# Mutations in a minibinder against a flavin reductase like protein

The target was a flavin reductase like domain-containing protein from Bradyrhizobium.

Target sequence: MSTVDGIRRALSNYATGVTVITARDGDELCGLTANSFTSVSLTPPLLLFCVGRARTSYEVFRRAESFSINVLSATQKHLSERFASSGREKWLGIDYAEDELGNAIFPGAAASFSCRKRQIIDAADHMIVLGEVMDFWEDRNDSPLVYCRSSYCLPVDINRHASLRGLP

Starting minibinder sequence: SPFDDDDFRAFFLAQPMGAVAALVARGEDPQPYIDENREAMREINGEEMGDGSPFYALIDVLRES

Modelled complex:
């Protein structure tokens, strides 16, 4: 196993949420499944994510002045799968609303963030997209969707789950 | 899997950016962290990443906030 393969495998133990990030450039709407979402400041409220140059959504994110980040809930695994694909009809049959900046949001997402794009930072075969949060909301009806050890998972509150309460 | 090799490289790129942002927010010197991480970025994210330039661009944005 190469060092890179070893690091990749070890990092899979670090559980992440799953997001679908959306943007619009005129009439061109895109979505991208990502777990590269990272908070970088609270004051001002800044977030970032990364997009590969080979992604079909790359040019929309590069040109768009805003984007929305949707933290998926456990019932939204299908959105994660849809927007991770390279297909051209990603939006077919997808139920979505729009935020005030015109970007898609998904009803039932655990949280959503409406962002203005602040800056793009060039990073070789990726770009880092930095955004300022203009609005946000959450829905606590369902558990957030988790990805860990190459599997979709659910969070379990150890203190509220009877079979897990005895853990050291 | 919804996350291929491109997504892994995106994740690996993003994590150190958050760490540098945290160091800056605490008033700590990020340079030792940058020096340690740019070689891994060279290996995983590409040869031209070895100069650490994305970290310095982020720091500039944070300082102008």
């Amino acid at each position: 196993m190469s060092t890179v393969d070893g690091i990749r495998r070890a990092l899979s133990n670090y559980a992440t949420g799953v997001t679908v990030i959306t943007a619009r450039d005129g009439d061109e709407l895109c979505g991208l499944t990502a777990n590269s979402f990272t908070s970088v400041s609270l004051t001002p409220p800044l977030l970032l994510f990364c997009v590969g140059r080979a992604r079909t959504s790359y040019e929309v994110f590069r040109r768009a002045e805003s984007f929305s980040i949707n933290v998926l809930s456990a019932t939204q695994k299908h959105l994660s799968e849809r927007f991770a694909s390279s297909g051209r009809e990603k939006w077919l049959g997808i139920d979505y609303a729009e935020d005030e900046l015109g970007n898609a949001i998904f009803p039932g997402a655990a949280a959503s963030f409406s962002c203005r794009k602040r800056q793009i930072i060039d990073a070789a075969d990726h770009m880092i997209v930095l955004g300022e949060v203009m609005d946000f909301w959450e829905d606590r009806n369902d558990s957030p969707l988790v990805y860990c050890r190459s599997s979709y998972c659910l969070p379990v509150d150890i203190n509220r789950h009877a079979s897990l309460r005895g853990l050291p | 899997s919804p996350f291929d090799d491109d997504d892994f490289r995106a994740f690996f790129l993003a994590q150190p950016m958050g760490a540098v942002a945290a160091l800056v927010a605490r008033g700590e010197d990020p340079q030792p962290y940058i020096d340690e991480n740019r070689e891994a970025m060279r290996e995983i994210n590409g040869e031209e990443m070895g100069d650490g330039s994305p970290f310095y661009a982020l720091i500039d944005v944070l300082r102008e906030s």

All structures and binding outcomes described here were computed by a predictive model, and none was measured experimentally.

## R9K and N45M

The design carrying R9K and N45M was favored by the calculation over the starting sequence. In the binder's first helix, K9 kept arginine's salt bridge to target D125 and added packing against target H126. In the second helix, N45 had only grazed the target, whereas M45 also lay against H126. Nonpolar contact with that ring may have outweighed the hydrogen bond it lost to binder D6. Both mutations were carried forward.

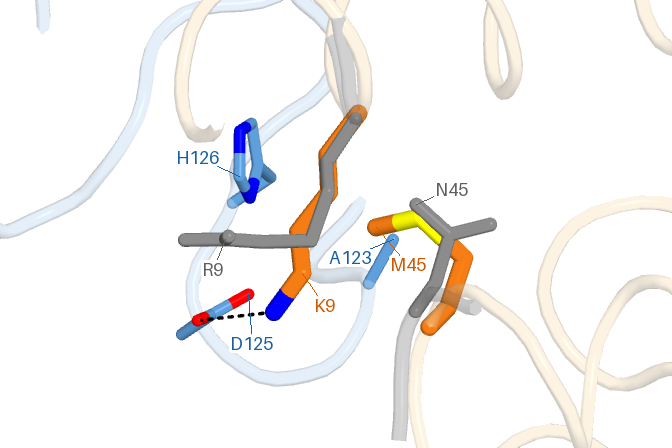
N45M and R9K near target A123, D125 and H126, with old side chains gray, new ones orange and target residues blue. Only one of the repeated predictions is pictured each time, with dashes for its possible hydrogen bonds; the text follows the consensus of the predictions, so the two can differ.

## F11S and I34L

With F11S and I34L, predicted affinity was far lower than for the best design so far. Binder F11, in the first helix, had covered target L11, Y14, T16 and N35, while serine only skimmed N35 and S36. Binder position 34 had no consistent target contact with either residue. The salt bridge from binder D6 to target R55 also disappeared. Neither mutation could be blamed individually, and neither was kept.

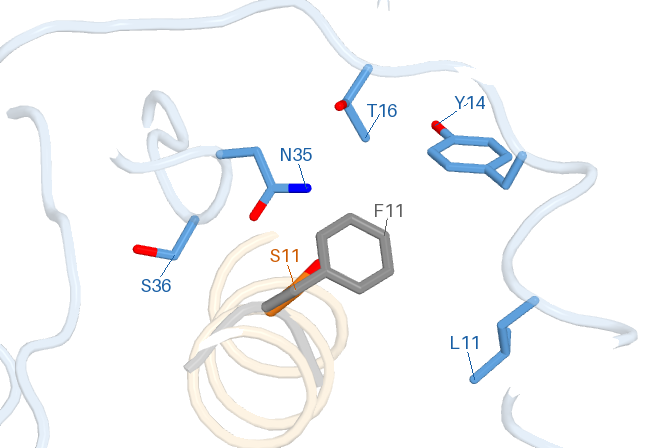
F11S with target L11, Y14, T16, N35 and S36.

## L13A and A21M

L13A with A21M was strongly disfavored by the calculation. The model could not place this binder with confidence, so its contacts were uncertain. In the first helix, L13 had rested on target C50, A123 and I128, and A21 on target V40. Alanine may have underfilled the first site, or methionine crowded the second. The pair was discarded.

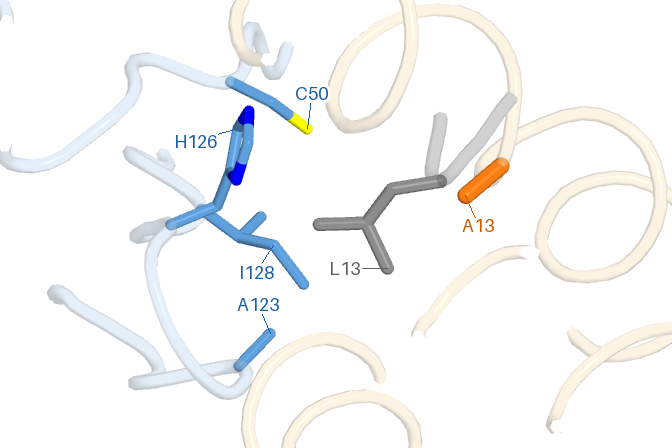
L13A, laid onto the earlier design's pose, with target C50, A123, H126 and I128.

## A10S, L13Q and P54S

Combining A10S, L13Q and P54S gave a much lower predicted affinity, again without a reliable pose. Binder A10 and L13 had both met target C50, and binder P54, in the fourth helix, had met target A123. Each mutation put a polar group at a nonpolar contact, where shedding water was probably costly. None was retained.

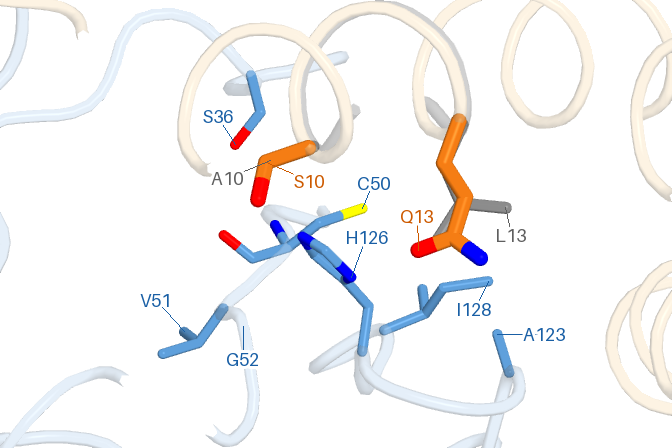
L13Q and A10S with target S36, C50, V51, G52, A123, H126 and I128.

## F12Y, E43L and V61I

The calculation favored F12Y, E43L and V61I over the best design so far. In the binder's fourth helix, I61 kept valine's contacts with target Q119 and L130 and also reached I121. In the second helix, L43 packed against target T3 and V4, where glutamate had hardly met V4. Binder Y12, like phenylalanine, only brushed target L11. Broader hydrophobic contact plausibly explained the gain, and all three mutations were adopted.

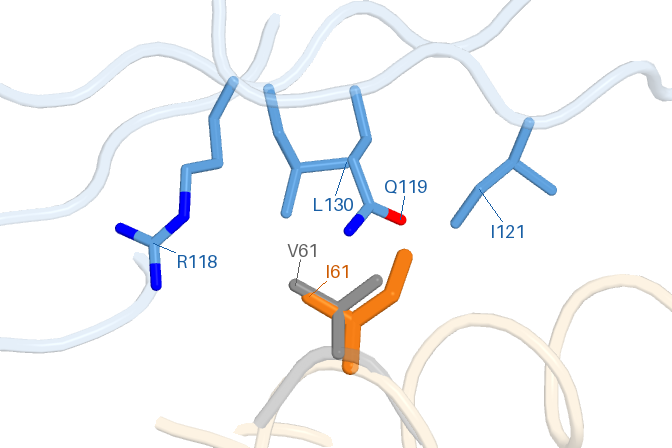
V61I with target R118, Q119, I121 and L130.

## P16M and A19G

Predicted affinity was higher with P16M and A19G. Neither position, both in the binder's first helix, contacted the target consistently before or after. Elsewhere, binder M17 gained packing with target L48, binder I44 with target V4, and binder F3 a backbone hydrogen bond with target R8, while binder F11 left target Y14. Removing proline may have let the helix settle differently, but the contacts offered no direct explanation. This became the best design so far.

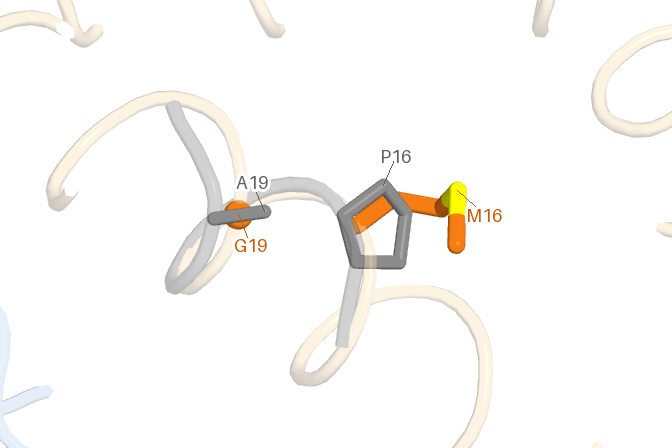
P16M and A19G, with no target residue close enough to be drawn.

## F3M, D4E and K9D

The design with F3M, D4E and K9D was heavily disfavored by the calculation. In the binder's N-terminal loop, F3 had spanned target T33, A34, N35 and Y147, but methionine reached only N35 and Y147. Binder E4 lost aspartate's salt bridge to target R55. The charge reversal at binder position 9 traded target D125 and H126 for a salt bridge with R8. Any of these losses could have contributed, and the mutations were dropped.

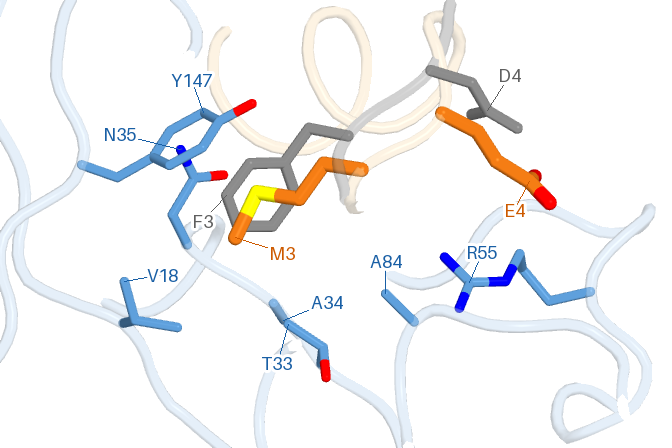
F3M and D4E with target V18, T33, A34, N35, R55, A84 and Y147.

## L13I and A57G

L13I together with A57G lowered predicted affinity. Binder I13 still met target C50 and I128 but exchanged A123 for H126, perhaps because isoleucine branches closer to the backbone. In the binder's fourth helix, G57 lacked the methyl group that had packed on target I121, and glycine also tends to destabilize helices. The best design so far stood.

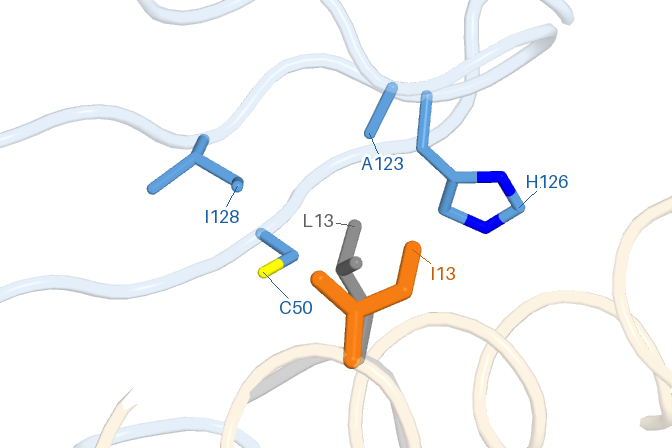
L13I with target C50, A123, H126 and I128.

## I44V and L62T

The calculation disfavored I44V with L62T. Binder I44, in the second helix, had lain against V4 and I7 of a target helix, and the shorter valine scarcely reached V4. Binder L62 had lightly touched target V40, S41 and L46, while threonine skimmed only V40. Both mutations removed nonpolar surface, a likely reason for the decline, and both were set aside.

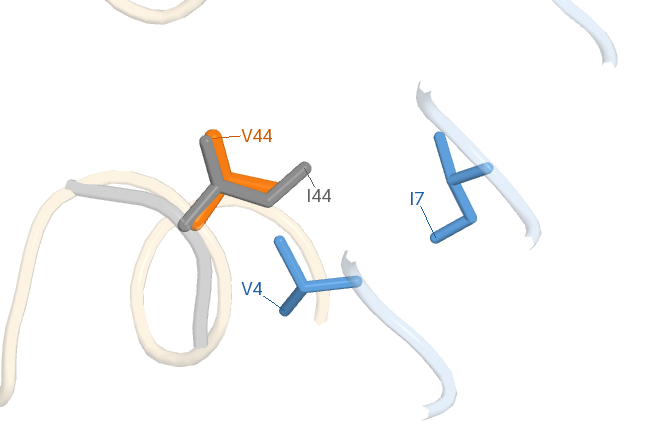
I44V with target V4 and I7.

## F11S and Y12F

Predicted affinity was essentially unchanged by F11S and Y12F. Binder S11 gave up the ring's packing against target L11, T16 and N35, and position 12 stayed at the fringe of target L11. The ring at position 11 therefore seemed dispensable here, suggesting that the earlier drop with F11S involved I34L or the different background sequence. The mutations were not kept.

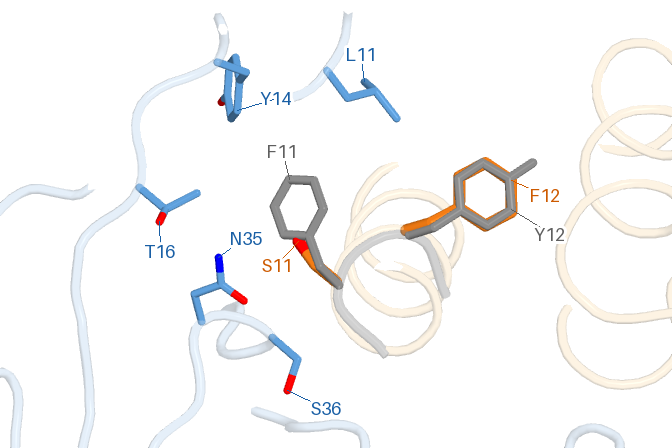
F11S and Y12F with target L11, Y14, T16, N35 and S36.

## D4Y, D6Q and Q15T

D4Y, D6Q and Q15T gave a far lower predicted affinity, and no dependable pose emerged. Binder D4 and D6 had both formed salt bridges with R55 in a target loop, whereas binder Q15 had only grazed target Y14. Neutralizing both aspartates probably weakened attraction to the arginine, although the bulk of tyrosine could also have interfered. This design was abandoned.

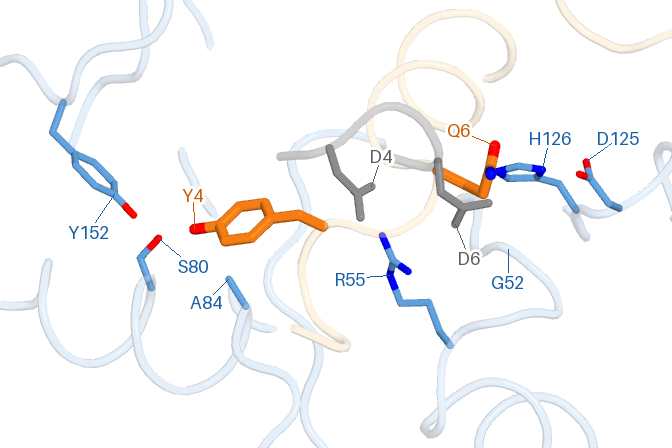
D4Y and D6Q, laid onto the earlier design's pose, with target G52, R55, S80, A84, D125, H126 and Y152.

## D4T, D5E and F11S

The calculation rated D4T, D5E and F11S about level with the best design so far. Binder T4 and E5 lost the aspartates' salt bridges to target R55 and R8, respectively, and binder D6 also parted from R55. Binder S11, however, packed against target N35 and hydrogen-bonded to its backbone. That bond may have compensated, or the lost salt bridges may have mattered little here. Nothing was carried forward.

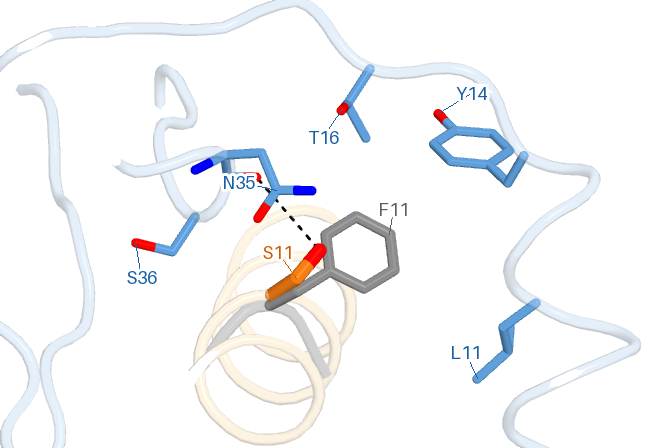
F11S with target L11, Y14, T16, N35 and S36.

## F11L and M17F

For F11L with M17F, predicted affinity was lower. Leucine at binder position 11 preserved the phenylalanine's contacts. At binder position 17, the rigid ring kept target I128 but lost L48, and binder L13 shifted away from target C50 and I128. Poor fit of F17 against these target strands was thus the likelier cause, though it was not isolated. Neither mutation was adopted.

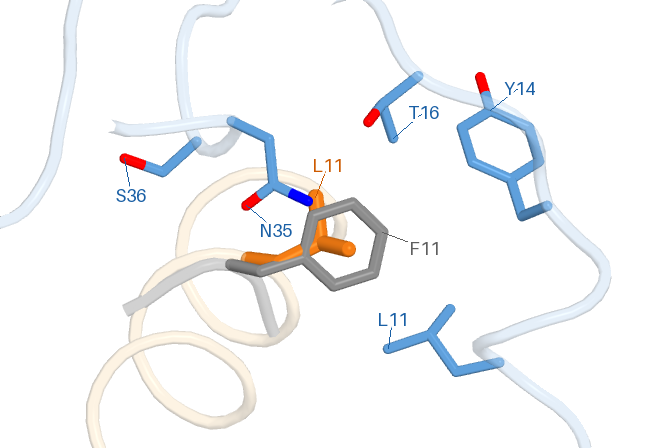
F11L with target L11, Y14, T16, N35 and S36.

## L43M and I61A

L43M and I61A made no appreciable difference to predicted affinity. Binder A61 lost most of isoleucine's contact with target Q119, I121 and L130, while binder M43 lay against target T3. Binder L58 and L62 gained packing with target L48 and V40, respectively, which may have offset the smaller side chain. The best design so far was retained.

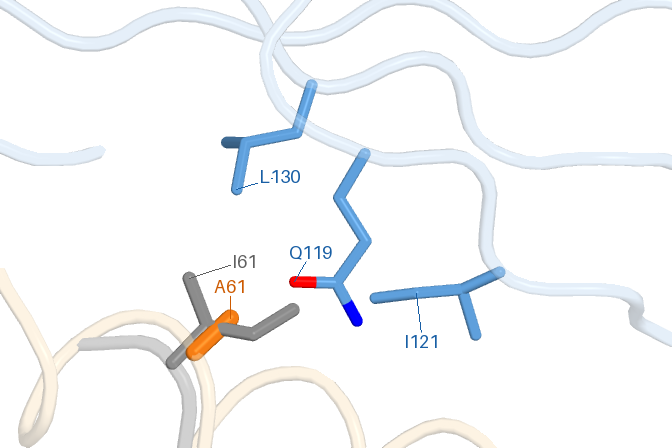
I61A with target Q119, I121 and L130.

## P2E and E48D

The pairing of P2E and E48D was disfavored by the calculation. Binder P2 had rested on target Y147 and Y152. Glutamate moved to target R55, A84 and S86 and formed a salt bridge with K90, while neighboring binder residues lost hydrogen bonds to target Y147 and R8. In the binder's third helix, the shorter D48 no longer reached target A124. The new contacts apparently did not repay these losses, and the pair was dropped.

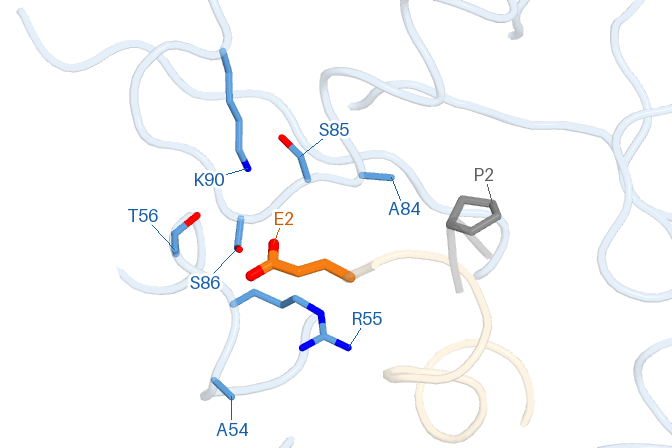
P2E, with the old binder laid onto the new pose, near target A54, R55, T56, A84, S85, S86 and K90.

## S1Y, K9R and M17I

Predicted affinity fell sharply with S1Y, K9R and M17I. Binder Y1 lost serine's hydrogen bond to target Y147, and binder R9 kept the salt bridge to target D125 but not the packing against H126. Binder I17, like F17 before it, held target I128 and missed L48, suggesting that methionine's flexible reach suited this site. The separate effects could not be resolved, and none of the mutations was kept.

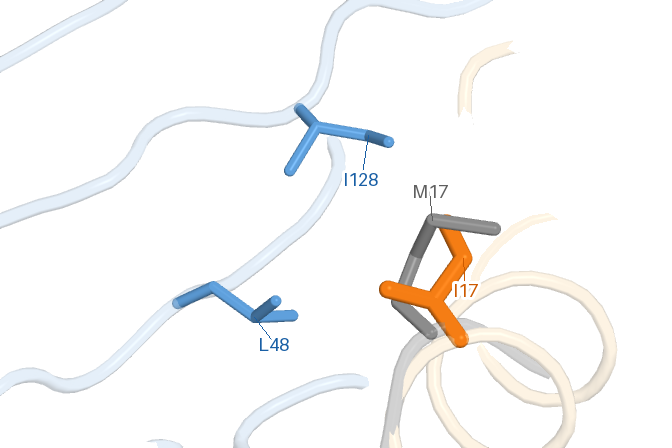
M17I with target L48 and I128.

## D6E and M45A

The calculation strongly disfavored D6E with M45A. The longer binder E6 still touched target R55 and hydrogen-bonded to H126, but lost the salt bridge. Binder A45 met target A123 in place of H126, and binder K9 lost its salt bridge to target D125. Disruption around H126 may have accounted for the large drop. The design was discarded.

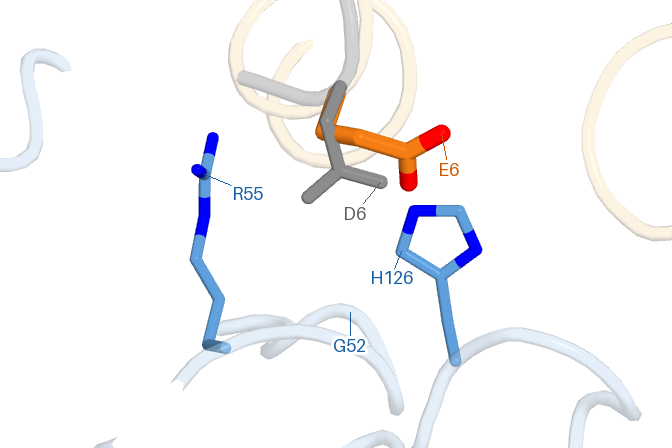
D6E with target G52, R55 and H126.

## D4S and F8L

With D4S and F8L, predicted affinity was lower than for the best design so far. Binder F8, in the first helix, had covered target R8 and L11, but leucine reached only R8. Binder S4 and D6 made no salt bridge with target R55. Because the D4T design had tolerated similar losses, the smaller side chain at position 8 was a plausible contributor. Both mutations were set aside.

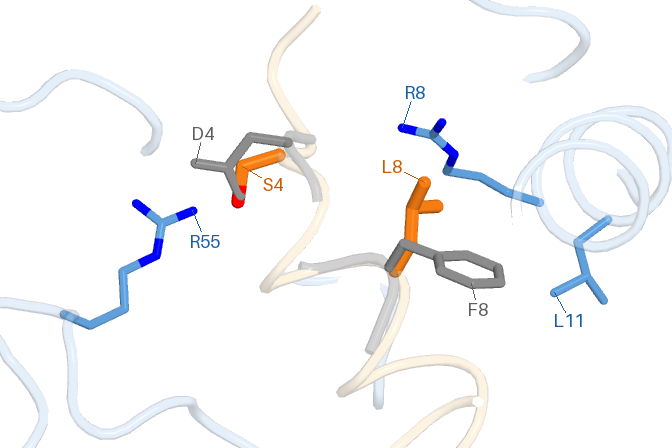
F8L and D4S with target R8, L11 and R55.

## P2T and F11A

P2T and F11A left predicted affinity about where it had been. Binder T2 kept proline's packing against target Y147 and Y152 and added a hydrogen bond to Y152. Binder A11 contacted only target N35, again suggesting that a large side chain was optional there. The mutations were not carried forward.

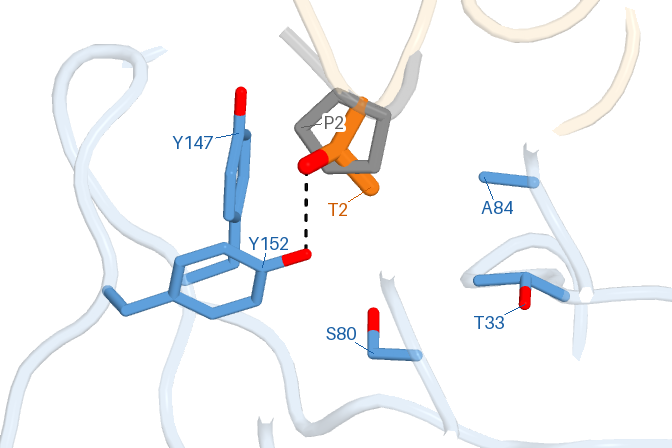
P2T with target T33, S80, A84, Y147 and Y152.

## The design with R9K, F12Y, P16M, A19G, E43L, N45M and V61I

The best design overall carried these seven mutations. Its predicted affinity was far higher than that of the starting sequence, and its interface was modelled with confidence.

Final sequence: SPFDDDDFKAFYLAQMMGGVAALVARGEDPQPYIDENREAMRLIMGEEMGDGSPFYALIDILRES

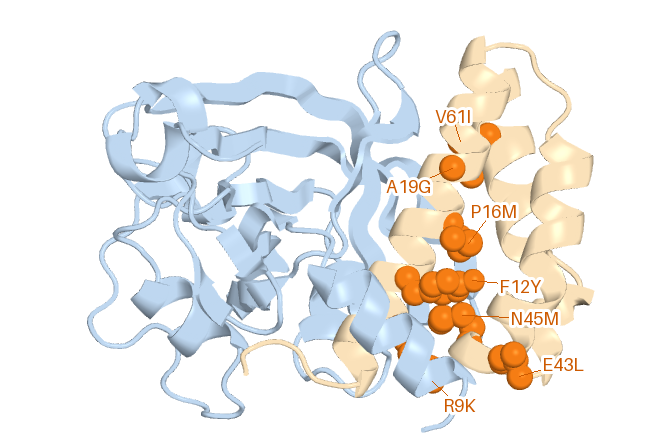
The final complex, with the target pale blue, the binder pale orange and side chains that differ from the start as orange spheres.

Because mutations always came in groups, preferences at single positions remained inferences. The predictions favored nonpolar side chains against the target strands bearing L48, C50, I121, A123 and I128: leucine at binder position 13, methionine at 17, and the small A10, P54 and A57 around them. They also favored binder K9 and M45 beside target D125 and H126, and binder I44 against target V4 and I7.

Near the binder's N-terminus, the calculation favored an acidic stretch facing target R55 and R8, particularly with aspartate at position 6, although not every salt bridge was needed. It also favored aromatic residues at position 3, against target T33 to N35 and Y147, and at position 8, against target R8 and L11. Binder positions 11 and 61 could accept small residues in some designs, and position 2 accepted threonine.

The predictions argued against polar or reshaped side chains at binder positions 13 and 17, against shortening 44, 45 or 57, and against neutralizing D4 and D6 together, reversing the charge at 9, or drawing the N-terminal loop away from the target's tyrosines.